Nanobody design against a Pirellulaceae BON domain-containing protein

This site poses a problem of mixed chemistry: a partner must cover a largely nonpolar helical face while accommodating nearby charges and the backbone hydrogen-bonding groups of a strand edge. The target is a BON domain-containing protein from Pirellulaceae, and the binder is a nanobody. All structures and binding outcomes here are computed, not measured.

Target sequence: MIPNPTIDDICRKIETSVQRVASITELRCTNEDGKFVLHGRASSREEALLAGVAARLVPGVQTISSELKVSRS

Starting nanobody: QVQLQQSGGGLVQAGGSLRLSCAASGRTSSIVSNGWFRQAPGKEREFVGGIIVLNGYTTYADSVRGRFTISRDDAKATVYLQMNSLKPEDTAVYYCATGRVAPSGGRYIFGWIWGQGTQVTVSS

Residues are numbered sequentially along each chain, not by an antibody scheme. Initially, the binder's CDR3 runs along the target strand at Ile64 to Ser66, while CDR1 and CDR2 meet the helix bearing Leu49 to Leu57. Each step modifies the running best and is compared with it.

Step 1. Swap in V32S+T59N+F110V and the design ends up a weaker predicted binder, with no reliable pose. The binder's Val32 (CDR1) had touched target Leu49 and Val53, while its Thr59 (CDR2) only grazed the surface. Its Phe110 (CDR3) had lain among target Leu49, Gly52, Val53, Ile64 and Ser66. Losing that ring plausibly leaves a hydrophobic gap, but the swaps cannot be separated.

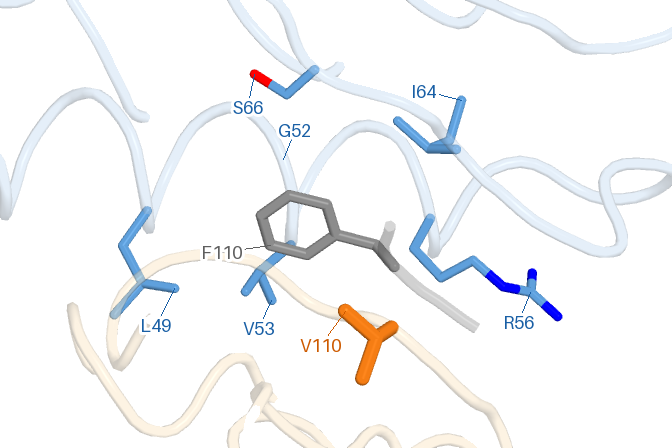
F110V overlaid on the earlier pose near target Leu49, Val53 and Ile64, with the old side chain gray, the new one orange and target residues blue. Dashes in these pictures mark polar contacts in a single prediction; a bond that most other predictions lack is treated as absent in the text.

Step 2. When G99L is introduced into the running best, predicted binding is weakened. The binder's Gly99, in CDR3, had no consistent target contact, and the variant cannot be placed with confidence. The contacts offer no explanation.

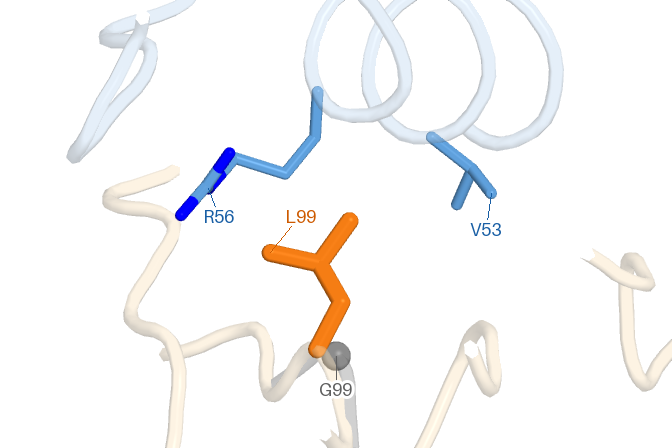
G99L overlaid on the earlier pose near target Val53 and Arg56.

Step 3. In terms of binding the target, W112N presumably makes the binder far inferior to the running best. Trp112 in CDR3 had rested against target Arg56 and Leu57, and no dependable pose emerges without it. A small amide probably cannot replace an indole, whose broad face suits both arginine and leucine.

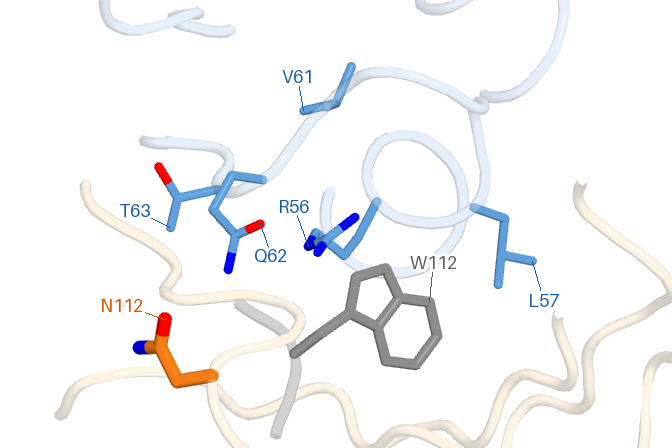
W112N overlaid on the earlier pose near target Arg56, Leu57 and Gln62.

Step 4. Swap in V32Q+L54I+Y108L and the design ends up a much stronger predicted binder, becoming the running best. The binder's Gln32 and Ile54 (CDR2) only brush target Val53 and Leu50, respectively, where their predecessors packed against the helix. Its Leu108 (CDR3) keeps the backbone hydrogen bond to target Ser66, and Trp112 gains a hydrogen bond to the target's Gln62 backbone. The binder may seat itself better overall, though no single swap can be credited.

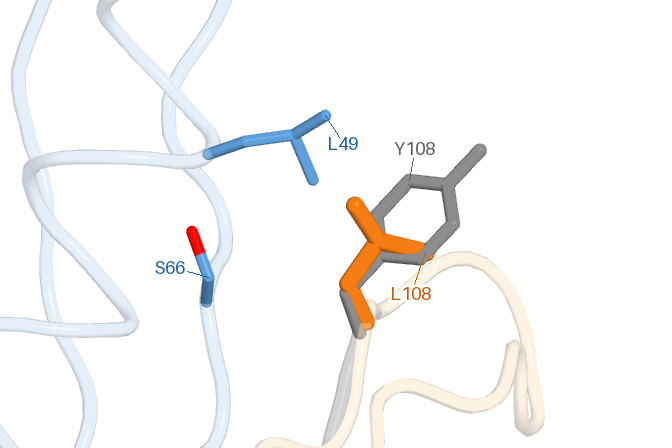
Y108L beside target Leu49 and Ser66.

Step 5. When I51W+G99N+R107N is introduced, predicted binding is greatly weakened and the pose becomes uncertain. The binder's Ile51 (CDR2) and Gly99 had been marginal contacts, but its Arg107 (CDR3) had formed salt bridges with target Glu32 and Glu67. Neutral asparagine cannot supply these, a likely cost, although the bulky tryptophan could also disturb the nanobody.

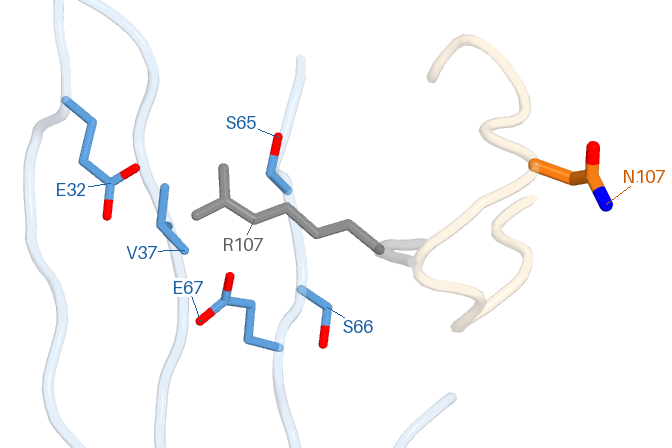
R107N overlaid on the earlier pose near target Glu32, Val37 and Glu67.

Step 6. For target binding, G99L presumably makes this version of the binder inferior to the running best. Leucine packs against target Val53 and Arg56, where glycine only skimmed Arg56. However, the binder's Ser33 and Gly111 lose their hydrogen bonds to Arg56, and Trp112 loses its bond to target Gln62. In this background, the added packing and a new Phe110 backbone bond to Arg56 apparently do not repay those losses.

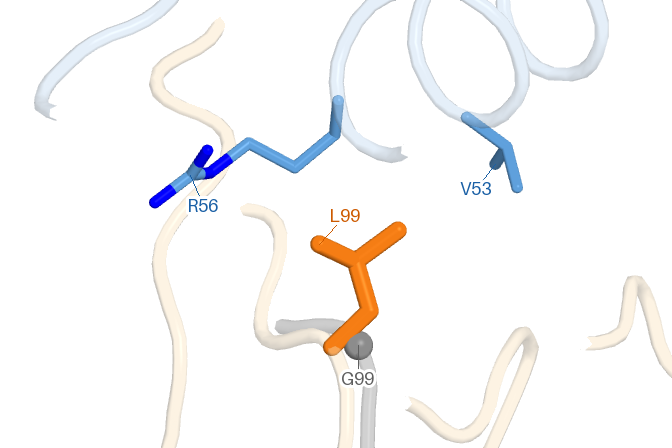
G99L beside target Val53 and Arg56.

Step 7. Swap in T59W+F110Y and the design ends up a much weaker predicted binder. The binder's Trp59 extends threonine's contact with target Leu57 to Arg20, Val21 and Ala54, and hydrogen-bonds to Ser17. Its Tyr110 keeps all of phenylalanine's partners. The contacts therefore do not explain the decline; a hydroxyl in nonpolar surroundings or crowding by the indole might.

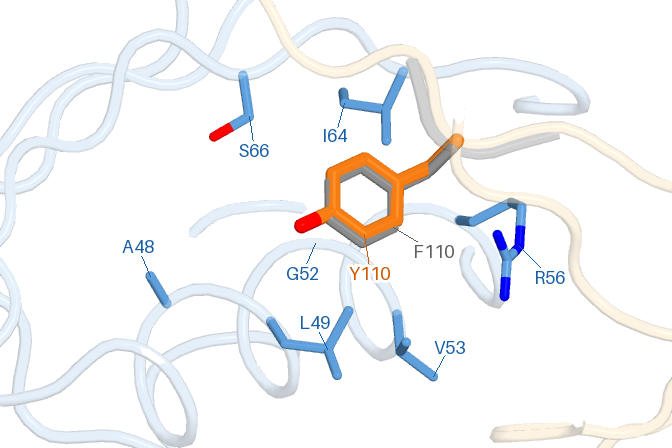
F110Y among target Leu49, Gly52, Val53, Ile64 and Ser66.

Step 8. When S33V is introduced, predicted binding is sharply weakened, and no trustworthy pose is found. Ser33 in CDR1 had hydrogen-bonded to target Arg56. Valine lacks the hydroxyl and adds branched bulk, which suggests that this position needs a small polar side chain.

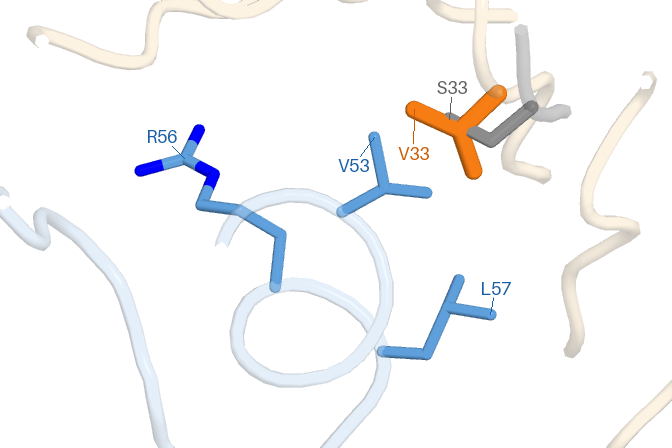
S33V beside target Val53, Arg56 and Leu57.

Step 9. In binding terms, L108H+I109D presumably makes the binder inferior to the running best. In CDR3, His108 retains the backbone bond to target Ser66, while Asp109 trades isoleucine's packing on target Ser65 for a hydrogen bond. Polar groups may cost more to desolvate here than they return, although either swap could be responsible.

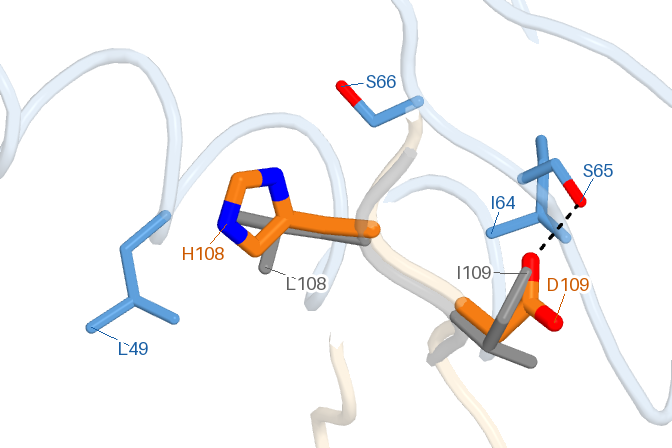
L108H+I109D beside target Leu49, Ile64, Ser65 and Ser66.

Step 10. Swap in Q32E+G99R+R100L and the design ends up a far weaker predicted binder, without a credible pose. The binder's Gln32 had lightly touched target Val53, its Gly99 had grazed Arg56, and its Arg100 (CDR3) had made a backbone hydrogen bond to Arg56. Arginine at 99 could repel that target residue, but the cause is unresolved.

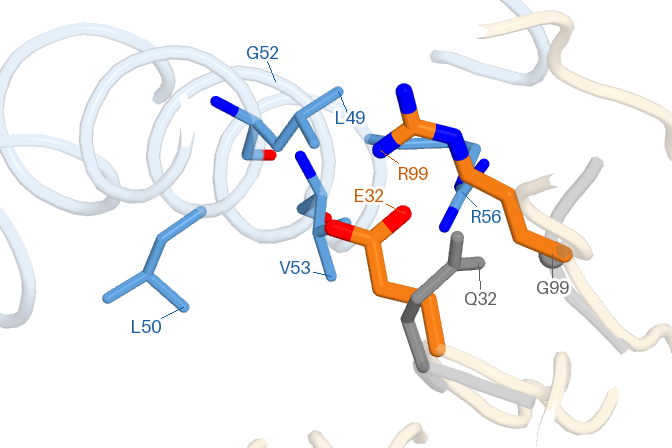
G99R+Q32E overlaid on the earlier pose near target Leu49, Val53 and Arg56.

Step 11. When N34D is introduced, predicted binding is improved, and the variant becomes the running best. This CDR1 position only skims target Leu57, before and after. Nearby, the binder's Ile31 gains packing on target Glu46 and Leu49, and its Ser33 on Leu57. The benefit seems indirect, perhaps a better-positioned loop, since the aspartate forms no salt bridge with the target.

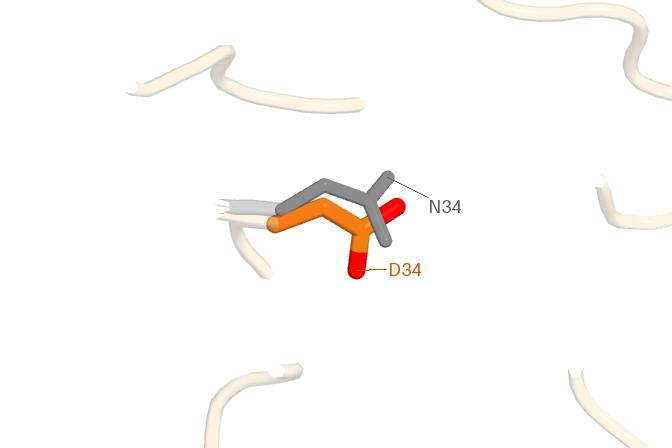
N34D, with no target residue close enough to be drawn.

Step 12. With respect to binding, G99L+S104D presumably makes the binder superior to the running best, which it replaces. Leu99 again packs on target Val53 and Arg56, but the hydrogen bonds lost in step 6 now survive. The binder's Ser33 adds a backbone bond to Arg56, and its Tyr57 takes over from Ser33 in packing on target Leu57. Position 104 in CDR3 has no steady target contact as either residue. Asp34, Asp104 or both may let the leucine fit without disruption.

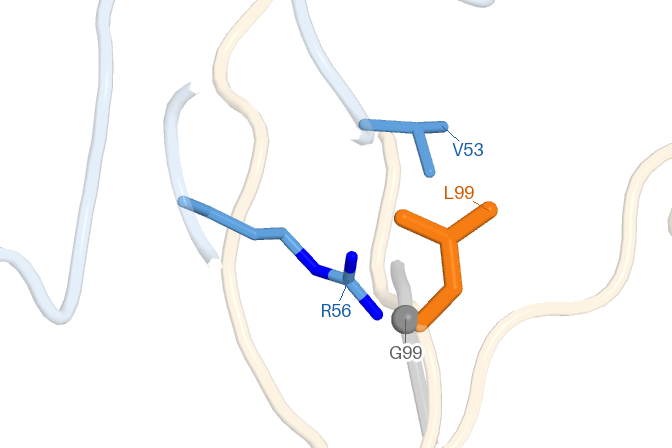
G99L beside target Val53 and Arg56.

Step 13. Swap in G111V and the design ends up a weaker predicted binder. Gly111 in CDR3 had bonded through its backbone to target Arg56, whereas valine makes no lasting contact. The binder's Ser33 also loses both bonds to Arg56, despite new contacts from its Val101 and Phe110. Glycine probably allows a backbone shape that valine resists.

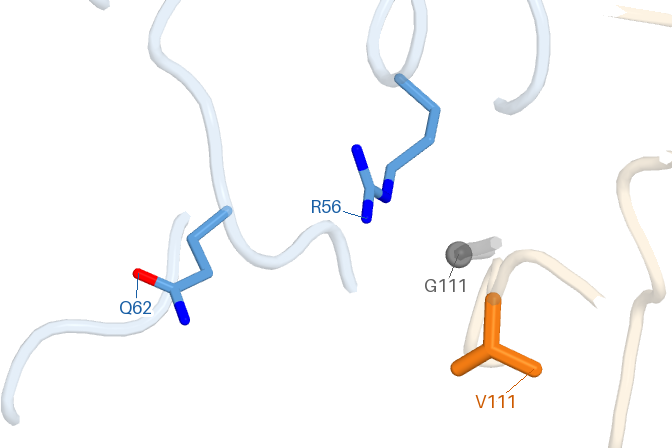
G111V beside target Arg56 and Gln62.

Step 14. When T58E+I109E is introduced, predicted binding is greatly weakened. Position 58 in CDR2 has no regular target contact either way. The binder's Glu109 gives up packing on target Ser65, touches Thr63 and forms a salt bridge with Lys35. That exposed ion pair seemingly cannot offset the accompanying loss of the Ser33 bonds to target Arg56 and the Tyr57 contact with target Leu57.

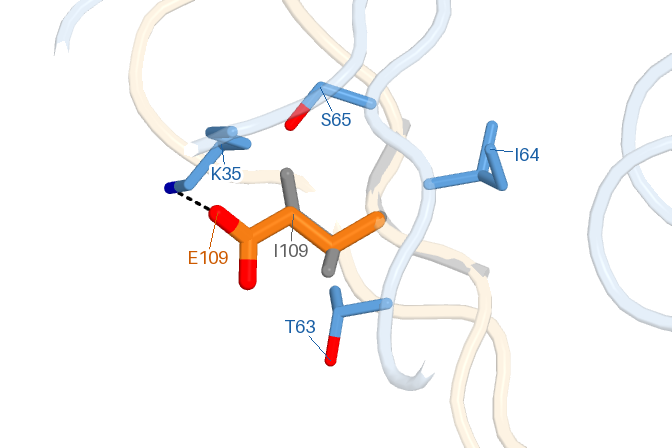
I109E beside target Lys35, Thr63 and Ser65.

Step 15. As a partner for the target, the S33A+L108Y variant is presumably far inferior to the running best. The binder's Ala33 loses both of serine's bonds to target Arg56 and only brushes Val53. Its Tyr108 keeps the Ser66 backbone bond and adds a hydrogen bond to target Arg45, but the Gly111 and Trp112 hydrogen bonds disappear. Step 8 makes the missing serine hydroxyl a likely contributor, though it is not isolated here.

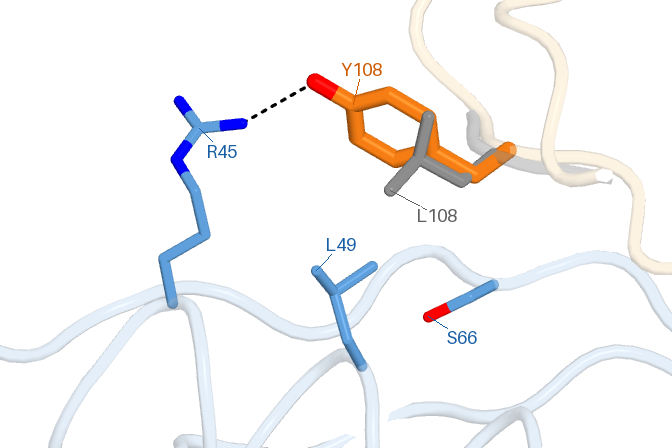
L108Y beside target Arg45, Leu49 and Ser66.

Step 16. Swap in I109E+G111V and the design ends up a weaker predicted binder. The binder's Glu109 bridges to target Lys35 and both packs against and hydrogen-bonds to Ser65. As in step 13, however, the bonds from binder positions 33 and 111 to target Arg56 vanish. The glutamate's extra contacts evidently do not rescue the valine.

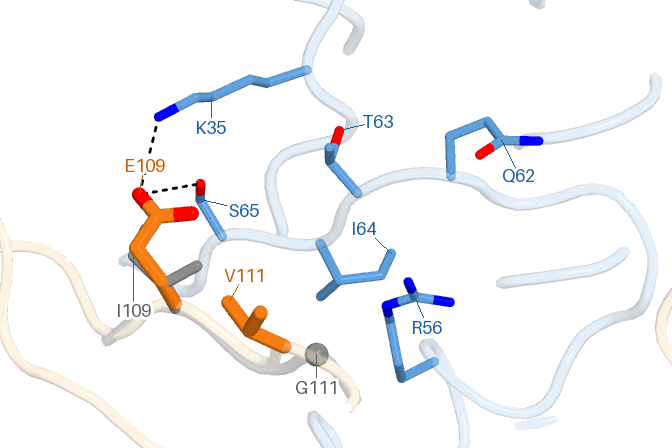
I109E+G111V beside target Lys35, Arg56, Gln62 and Ser65.

The best design overall comes from step 12 and carries V32Q+N34D+L54I+G99L+S104D+Y108L. Its modelled interface is confident, and it is predicted to bind far better than the starting nanobody.

Final nanobody: QVQLQQSGGGLVQAGGSLRLSCAASGRTSSIQSDGWFRQAPGKEREFVGGIIVINGYTTYADSVRGRFTISRDDAKATVYLQMNSLKPEDTAVYYCATLRVAPDGGRLIFGWIWGQGTQVTVSS

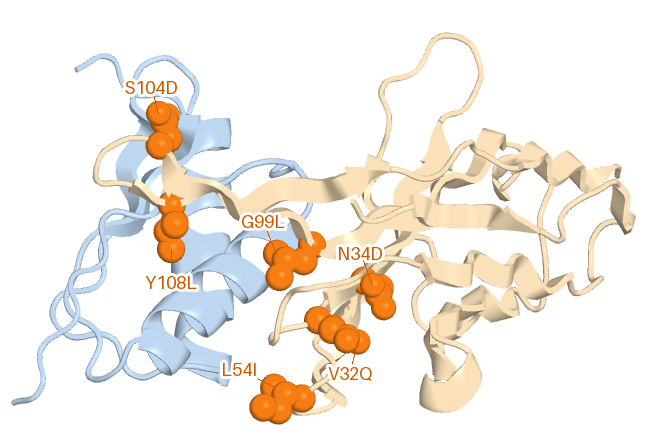
The whole final complex, with the target pale blue, the binder pale orange and side chains that differ from the start as orange spheres.

The predictions favor a binder that surrounds target Arg56 with a small hydroxyl side chain at 33, glycine at 111 and tryptophan at 112, each supported by a single swap. Leucine at 99 adds packing on target Val53 and Arg56, but features in an improvement only alongside Asp34 and Asp104; aspartate at 34 also helps alone. Along the target strand, the favored design pairs the backbones of binder residues 108 and 110 with Ser66 and Ile64. It keeps phenylalanine at 110 against the nonpolar helix, isoleucine at 109, and arginine at 107 for target Glu32 and Glu67, although these side chains are only tested in combination. The predictions discourage shrinking the aromatic anchors, placing acids at 109, and gaining peripheral contacts at the expense of the hydrogen bonds to target Arg56.